# Designing a minibinder against bacterial lysine decarboxylase 2

The target is the constitutive lysine decarboxylase 2 of bacteria, an enzyme that converts lysine to cadaverine. The sequence used here may represent just one domain of it.

Target sequence: MIRQHQLPQLMLSAFDVLPEMKMTPHHAWQRQIKGEVETIELENLVGRISANMILPYPPGVPLLMPGEMITEESRAVLDFLLMLCSIGRHYPGFETDIHGAKRDEDGVYRVRVLKNDERLAR

The binding site spans several helices and loops, and mixes hydrophobic side chains with polar and charged ones. The starting design is a 64-residue minibinder with three helices.

Starting sequence: QDEDEVLEKAEAKYEYHKEMLKEFSEFLPEDDEDYEFIMEFADMSAKQFLEALEKLLKILEIFQ

Modelled complex:
């Protein structure tokens, strides 16, 4: 259970460890225009390479670049994003808009990631 | 965690991301879905970046 008094720490932790840069944003974009992407639930992002820049409002700054991958060491970035997605349930009037993610009709946020590449898996 | 230390790390992350996007923005077509957001970030100063983070941090401190 996450207590309400831990919200500032959750945000601060998201900036403590950088996600891993698996490829340049340009390279990821090239993969995306070739259609080498798939859509997944945001909560499953750890270990996948983001196809898009992920930019939540608030705070209005990027948390993840195209080509970056959240790892267990940088999981706090995902935890912060998930907190932003859910915070309006506890604090009416707080609005979240995340560029690079789409909230579908089932209320679940989904993101585009690069399809697995056997050469990278080696 | 010391807030000032984390904000210094956040500023370093900001600079890293801006450098990374500088080259990318030169090749990005204007009709790409990320274009306007990348240009908005490119226009953001380090001061504006830190102010955005501090503003949200204060809001979260009010939430208990």
């Amino acid at each position: 259970m996450i207590r309400q008094h831990q919200l500032p720490q959750l945000m601060l932790s998201a900036f403590d460890v950088l996600p891993e840069m698996k490829m340049t944003p340009h390279h990821a974009w090239q993969r995306q225009i070739k259609g080498e992407v798939e859509t997944i639930e945001l909560e499953n992002l750890v270990g996948r390479i983001s196809a898009n820049m992920i930019l939540p409002y608030p705070p209005g700054v990027p948390l993840l670049m195209p080509g970056e991958m959240i790892t267990e060491e940088s999981r706090a970035v995902l935890d912060f994003l998930l907190m932003l997605c859910s915070i309006g349930r506890h604090y009416p009037g707080f609005e979240t808009d995340i560029h690079g993610a789409k909230r579908d009709e089932d209320g679940v946020y989904r993101v585009r990631v690069l399809k697995n590449d056997e050469r990278l898996a080696r | 965690q010391d807030e000032d230390e984390v904000l210094e790390k956040a500023e370093a992350k900001y600079e890293y991301h801006k450098e990374m996007l500088k080259e990318f923005s030169e090749f990005l077509p204007e009709d790409d879905e990320d274009y306007e957001f990348i240009m908005e970030f490119a226009d953001m100063s380090a001061k504006q970046f830190l102010e955005a983070l501090e503003k949200l941090l204060k809001i979260l401190e009010i939430f208990q």

Every structure and outcome below comes from computation, and nothing has been measured. Each variant makes one substitution in the binder and is compared with the running best, initially the starting design.

1. L60→Y is predicted to destabilize the complex strongly. On the binder's third helix, leucine nestles among target L7, P8, M11 and M83, whereas tyrosine only grazes target Q4. Nearby binder residues lose contacts too, suggesting that this hydrophobic pocket cannot take a larger ring with a polar tip.

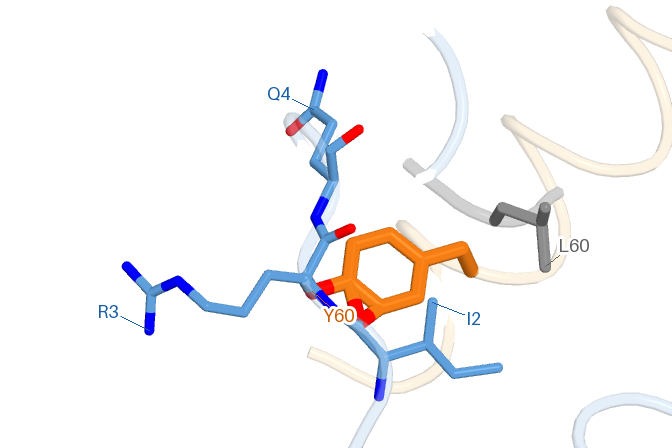
L60→Y near target I2, R3 and Q4, with the old binder overlaid on the new pose, the old side chain gray, the new one orange and target residues blue. The close-ups each come from a single predicted structure, whose polar contacts are dashed; the description keeps to bonds found in a majority of the models.

2. K13→V, on the first helix, is predicted to destabilize the complex. Lysine hydrogen-bonds to the backbone of target A14 and lies against target L18. Valine touches target F15 and L18 but cannot supply that bond, and the added hydrophobic contact apparently does not compensate.

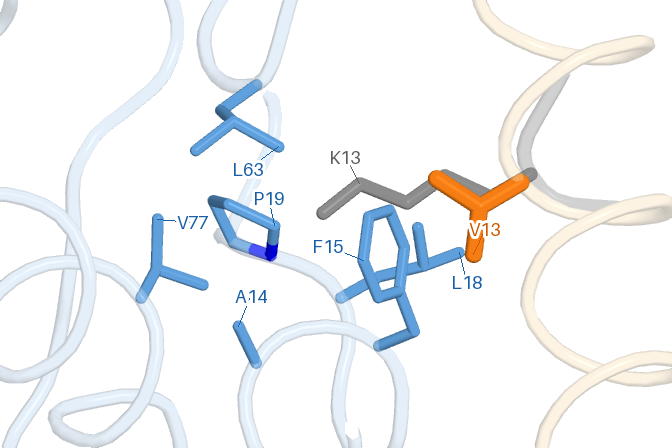
K13→V with target A14, F15, L18 and their neighbors.

3. A large predicted destabilization follows F41→Q. This second-helix phenylalanine rests against target P62, a favorable pairing of aromatic ring and proline. With glutamine, the binder cannot be placed reliably, so its new contacts are unknown. The ring may be an important anchor.

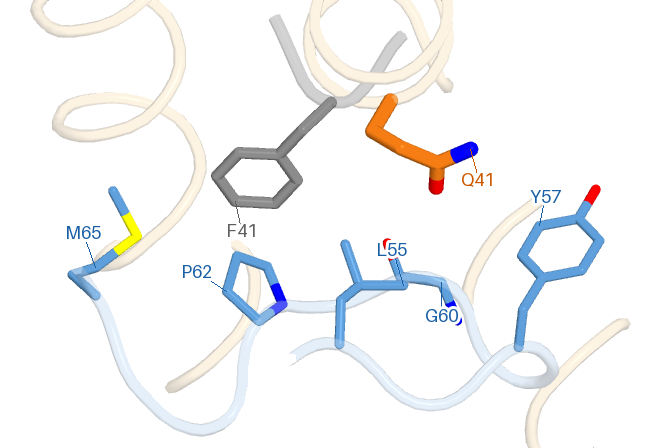
F41→Q with target L55, Y57, G60, P62 and M65.

4. E40→R leaves predicted stability about the same and is not kept. The second-helix glutamate hydrogen-bonds to target Y57, while arginine finds no consistent partner. Either that bond contributes little, or contacts gained by binder V6 and K13 offset its loss.

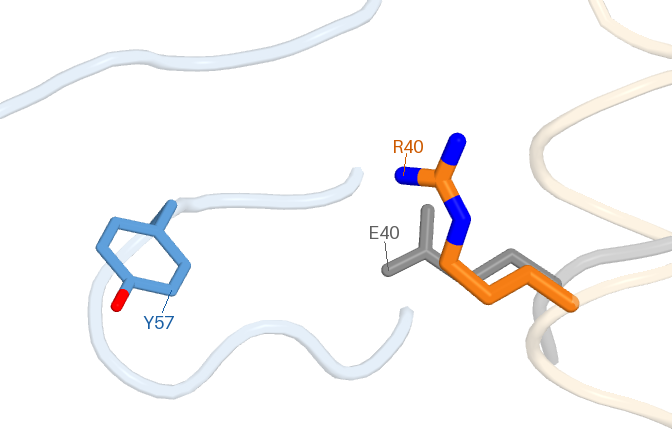
E40→R beside target Y57.

5. With A10→D, the complex is predicted to be much less stable. The first-helix alanine sits against target F15. Aspartate instead puts a negative charge close to target D16, and the salt bridge from binder K9 to that residue disappears. Charge repulsion is a likely cause.

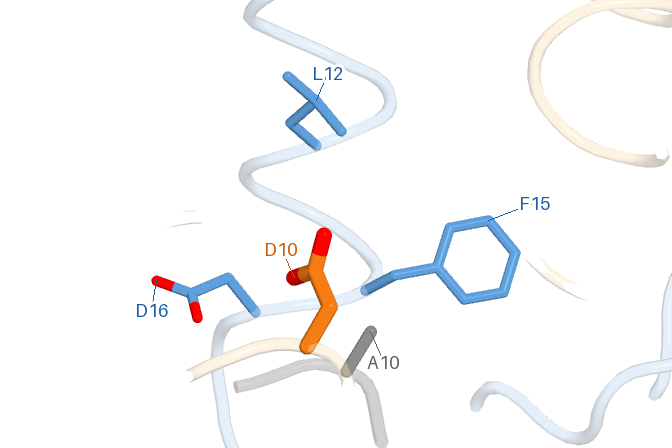
A10→D with target L12, F15 and D16.

6. I59→Y is expected to destabilize the complex sharply. Isoleucine on the third helix contacts target F94, and tyrosine keeps that contact while also reaching target P58. However, binder L56 loses target F94, and binder M20 loses target M65. The bulkier ring may gain its own contact by disturbing others.

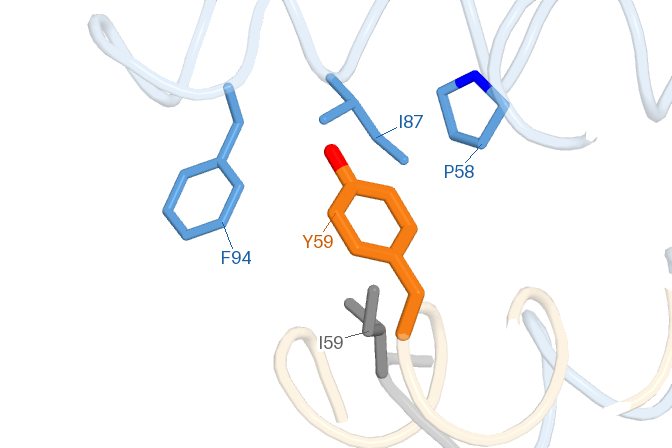
I59→Y with target P58, I87 and F94.

7. F37→Q is predicted to stabilize the complex, and this variant becomes the running best. On the second helix, phenylalanine touches target L55, Y57 and H99, and glutamine retains the L55 and H99 contacts. A flexible amide may suit the polar histidine better than a phenyl ring does. Distant gains could also contribute: binder V6 now touches target D16, and binder K13 hydrogen-bonds to the backbone of target V17.

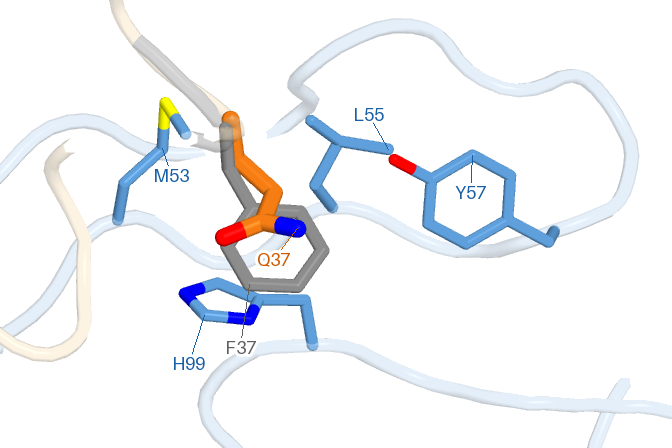
F37→Q with target M53, L55, Y57 and H99.

8. Added to the new running best, K13→M is predicted to be destabilizing. Lysine here donates hydrogen bonds to the backbone of target A14 and V17, while methionine offers only nonpolar contact with target F15 and L18. Since both short valine and long methionine fare worse, lysine's amino group probably matters more than reach alone.

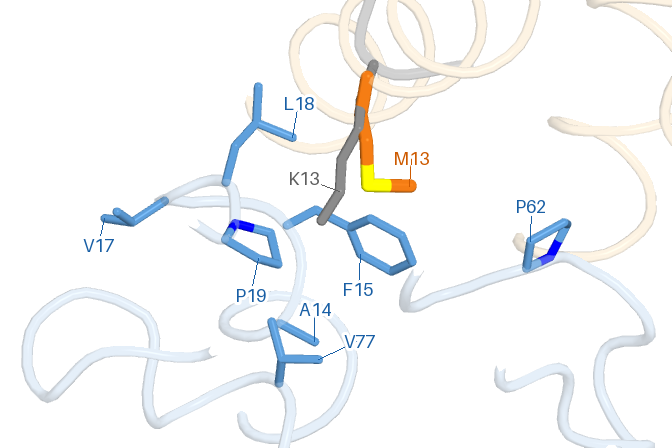
K13→M with target A14, F15, V17, L18 and their neighbors.

9. V6→Q lowers the complex's predicted stability. The first-helix valine touches target L12, F15 and D16. Glutamine gives up the F15 contact and adds hydrogen bonds to target Q9 and D16, while losses elsewhere include the salt bridge from binder K9. The new bonds seem not to repay what they displace.

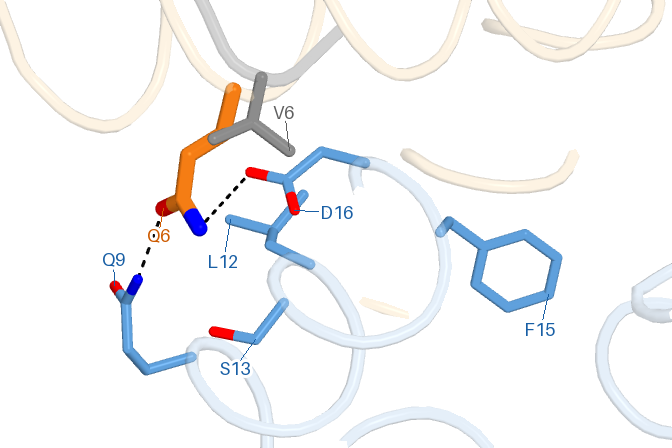
V6→Q with target Q9, L12, S13, F15 and D16.

10. For D34→Y, the prediction is a severe destabilization. Aspartate, early in the second helix, hydrogen-bonds to target N52 and H99 and to the backbone of target M53. Tyrosine merely skims target N52, G100 and R112, and binder D32 loses its bond to target W29. A bulky phenol apparently cannot replace the compact carboxylate in this network.

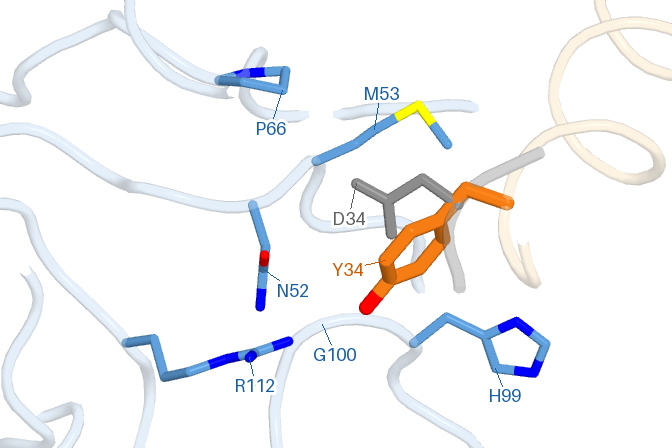
D34→Y with target N52, M53, H99, G100 and R112.

11. A52→G is predicted to destabilize the complex greatly. The third-helix alanine has only faint contact with target P59 and V61, as glycine does with target P58 and P59, so local contacts do not explain the result. Glycine may loosen the helix or alter the fold, which would fit the reshuffled contacts along the binder's first helix.

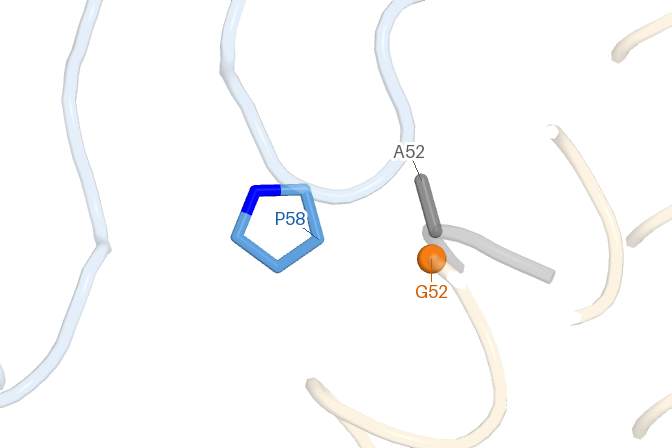
A52→G near target P58, with the old binder overlaid on the new pose.

12. Q1→T makes no clear difference to predicted stability, so glutamine stays. At the binder's N-terminus, it hydrogen-bonds to target Q9 and S13 and touches target L12, whereas threonine makes no lasting contact. Chain ends are often mobile, which may make these interactions cheap to lose.

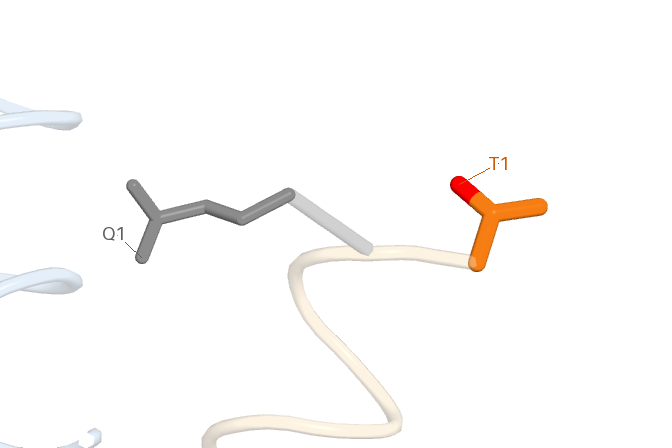
Q1→T with the old binder overlaid on the new pose and no target residue close enough to show.

13. The complex is predicted to be destabilized by F63→W. At the end of the third helix, phenylalanine fits against target L7, I87, Y91 and F94, and its backbone hydrogen-bonds to that Y91. Tryptophan loses the L7 contact and the bond, perhaps because its larger ring must sit differently.

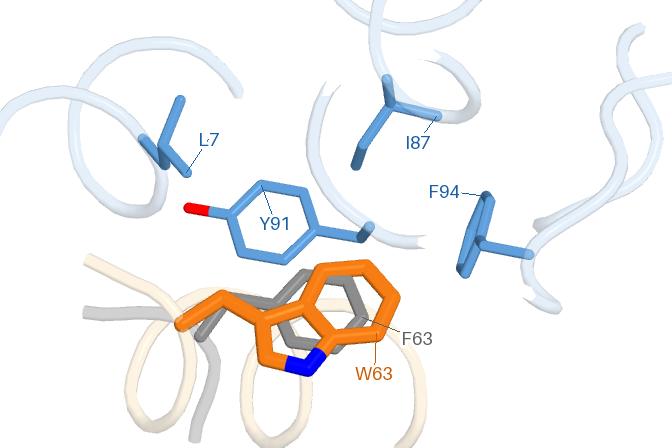
F63→W with target L7, I87, Y91 and F94.

14. F27→V is predicted to stabilize the complex and joins F37→Q in the running best. Phenylalanine at the end of the first helix leans on target H26, which valine hardly reaches. Binder L21, D34 and F41 gain contacts with target P25, N52 and M65, respectively, while binder E3 loses target L12 and binder L28 loses target W29. Removing the ring may let the binder settle better, though this mixed exchange leaves the cause uncertain.

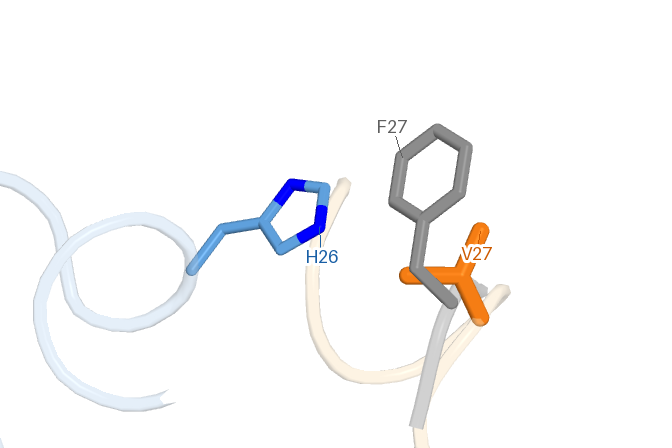
F27→V beside target H26.

15. Predicted stability is essentially unchanged by E23→D, which is not carried forward. The first-helix glutamate only brushes target H26, and the shorter aspartate has no persistent contact. With the charge preserved, there is probably little to gain or lose.

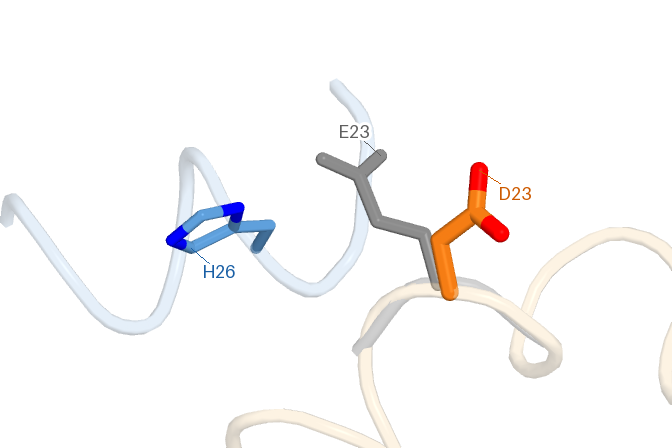
E23→D beside target H26.

16. D32→E is predicted to be roughly neutral, and the running best stands. In the loop after the first helix, either acid hydrogen-bonds to target W29. Glutamate also lies against that tryptophan, but binder E33 loses its hydrogen bond to target N52, so the effects may cancel.

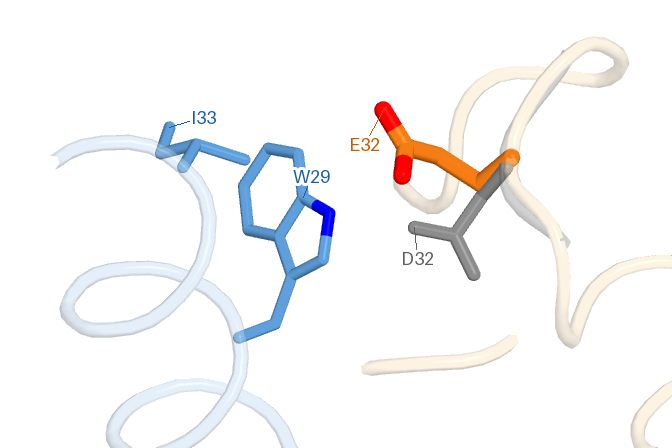
D32→E with target W29 and I33.

The best design overall is F27→V + F37→Q. It is predicted to form a much more stable complex than the starting design, and its interface is modelled with confidence.

Final sequence: QDEDEVLEKAEAKYEYHKEMLKEFSEVLPEDDEDYEQIMEFADMSAKQFLEALEKLLKILEIFQ

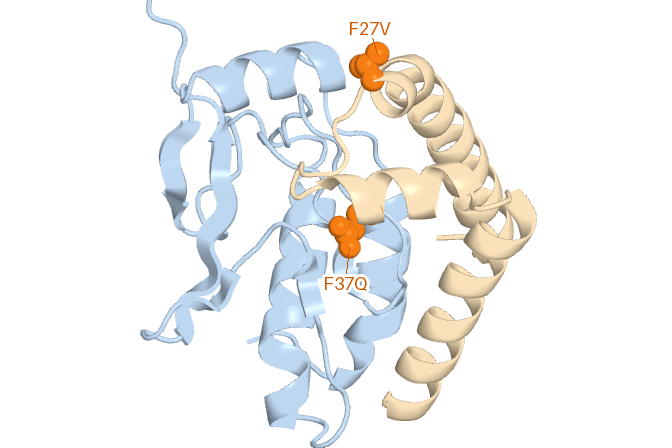
The final complex, with the target pale blue, the binder pale orange and the F27→V + F37→Q side chains as orange spheres.

Against this target, the predictions favor a closely fitted hydrophobic face on the third helix. Binder L53, L56, L57, I59, L60 and F63 cover the surface around target P8, M11, P59 and F94. Larger aromatics at binder positions 59, 60 and 63 are disfavored, as is glycine at 52.

On the first helix, they favor small nonpolar residues at 6 and 10, facing target F15, and a lysine at 13 to bond with the target backbone. Avoid an acid at 10, and preserve the salt bridge from binder K9 to target D16. In the middle of the binder, they favor aspartate at 34 for the network around target N52 and H99, and phenylalanine at 41 against target P62.

Not every ring earns its place, however: glutamine at 37 and valine at 27 are both predicted to serve better than phenylalanine. Binder positions 1, 23, 32 and 40 tolerate the substitutions tried, with no clear predicted gain.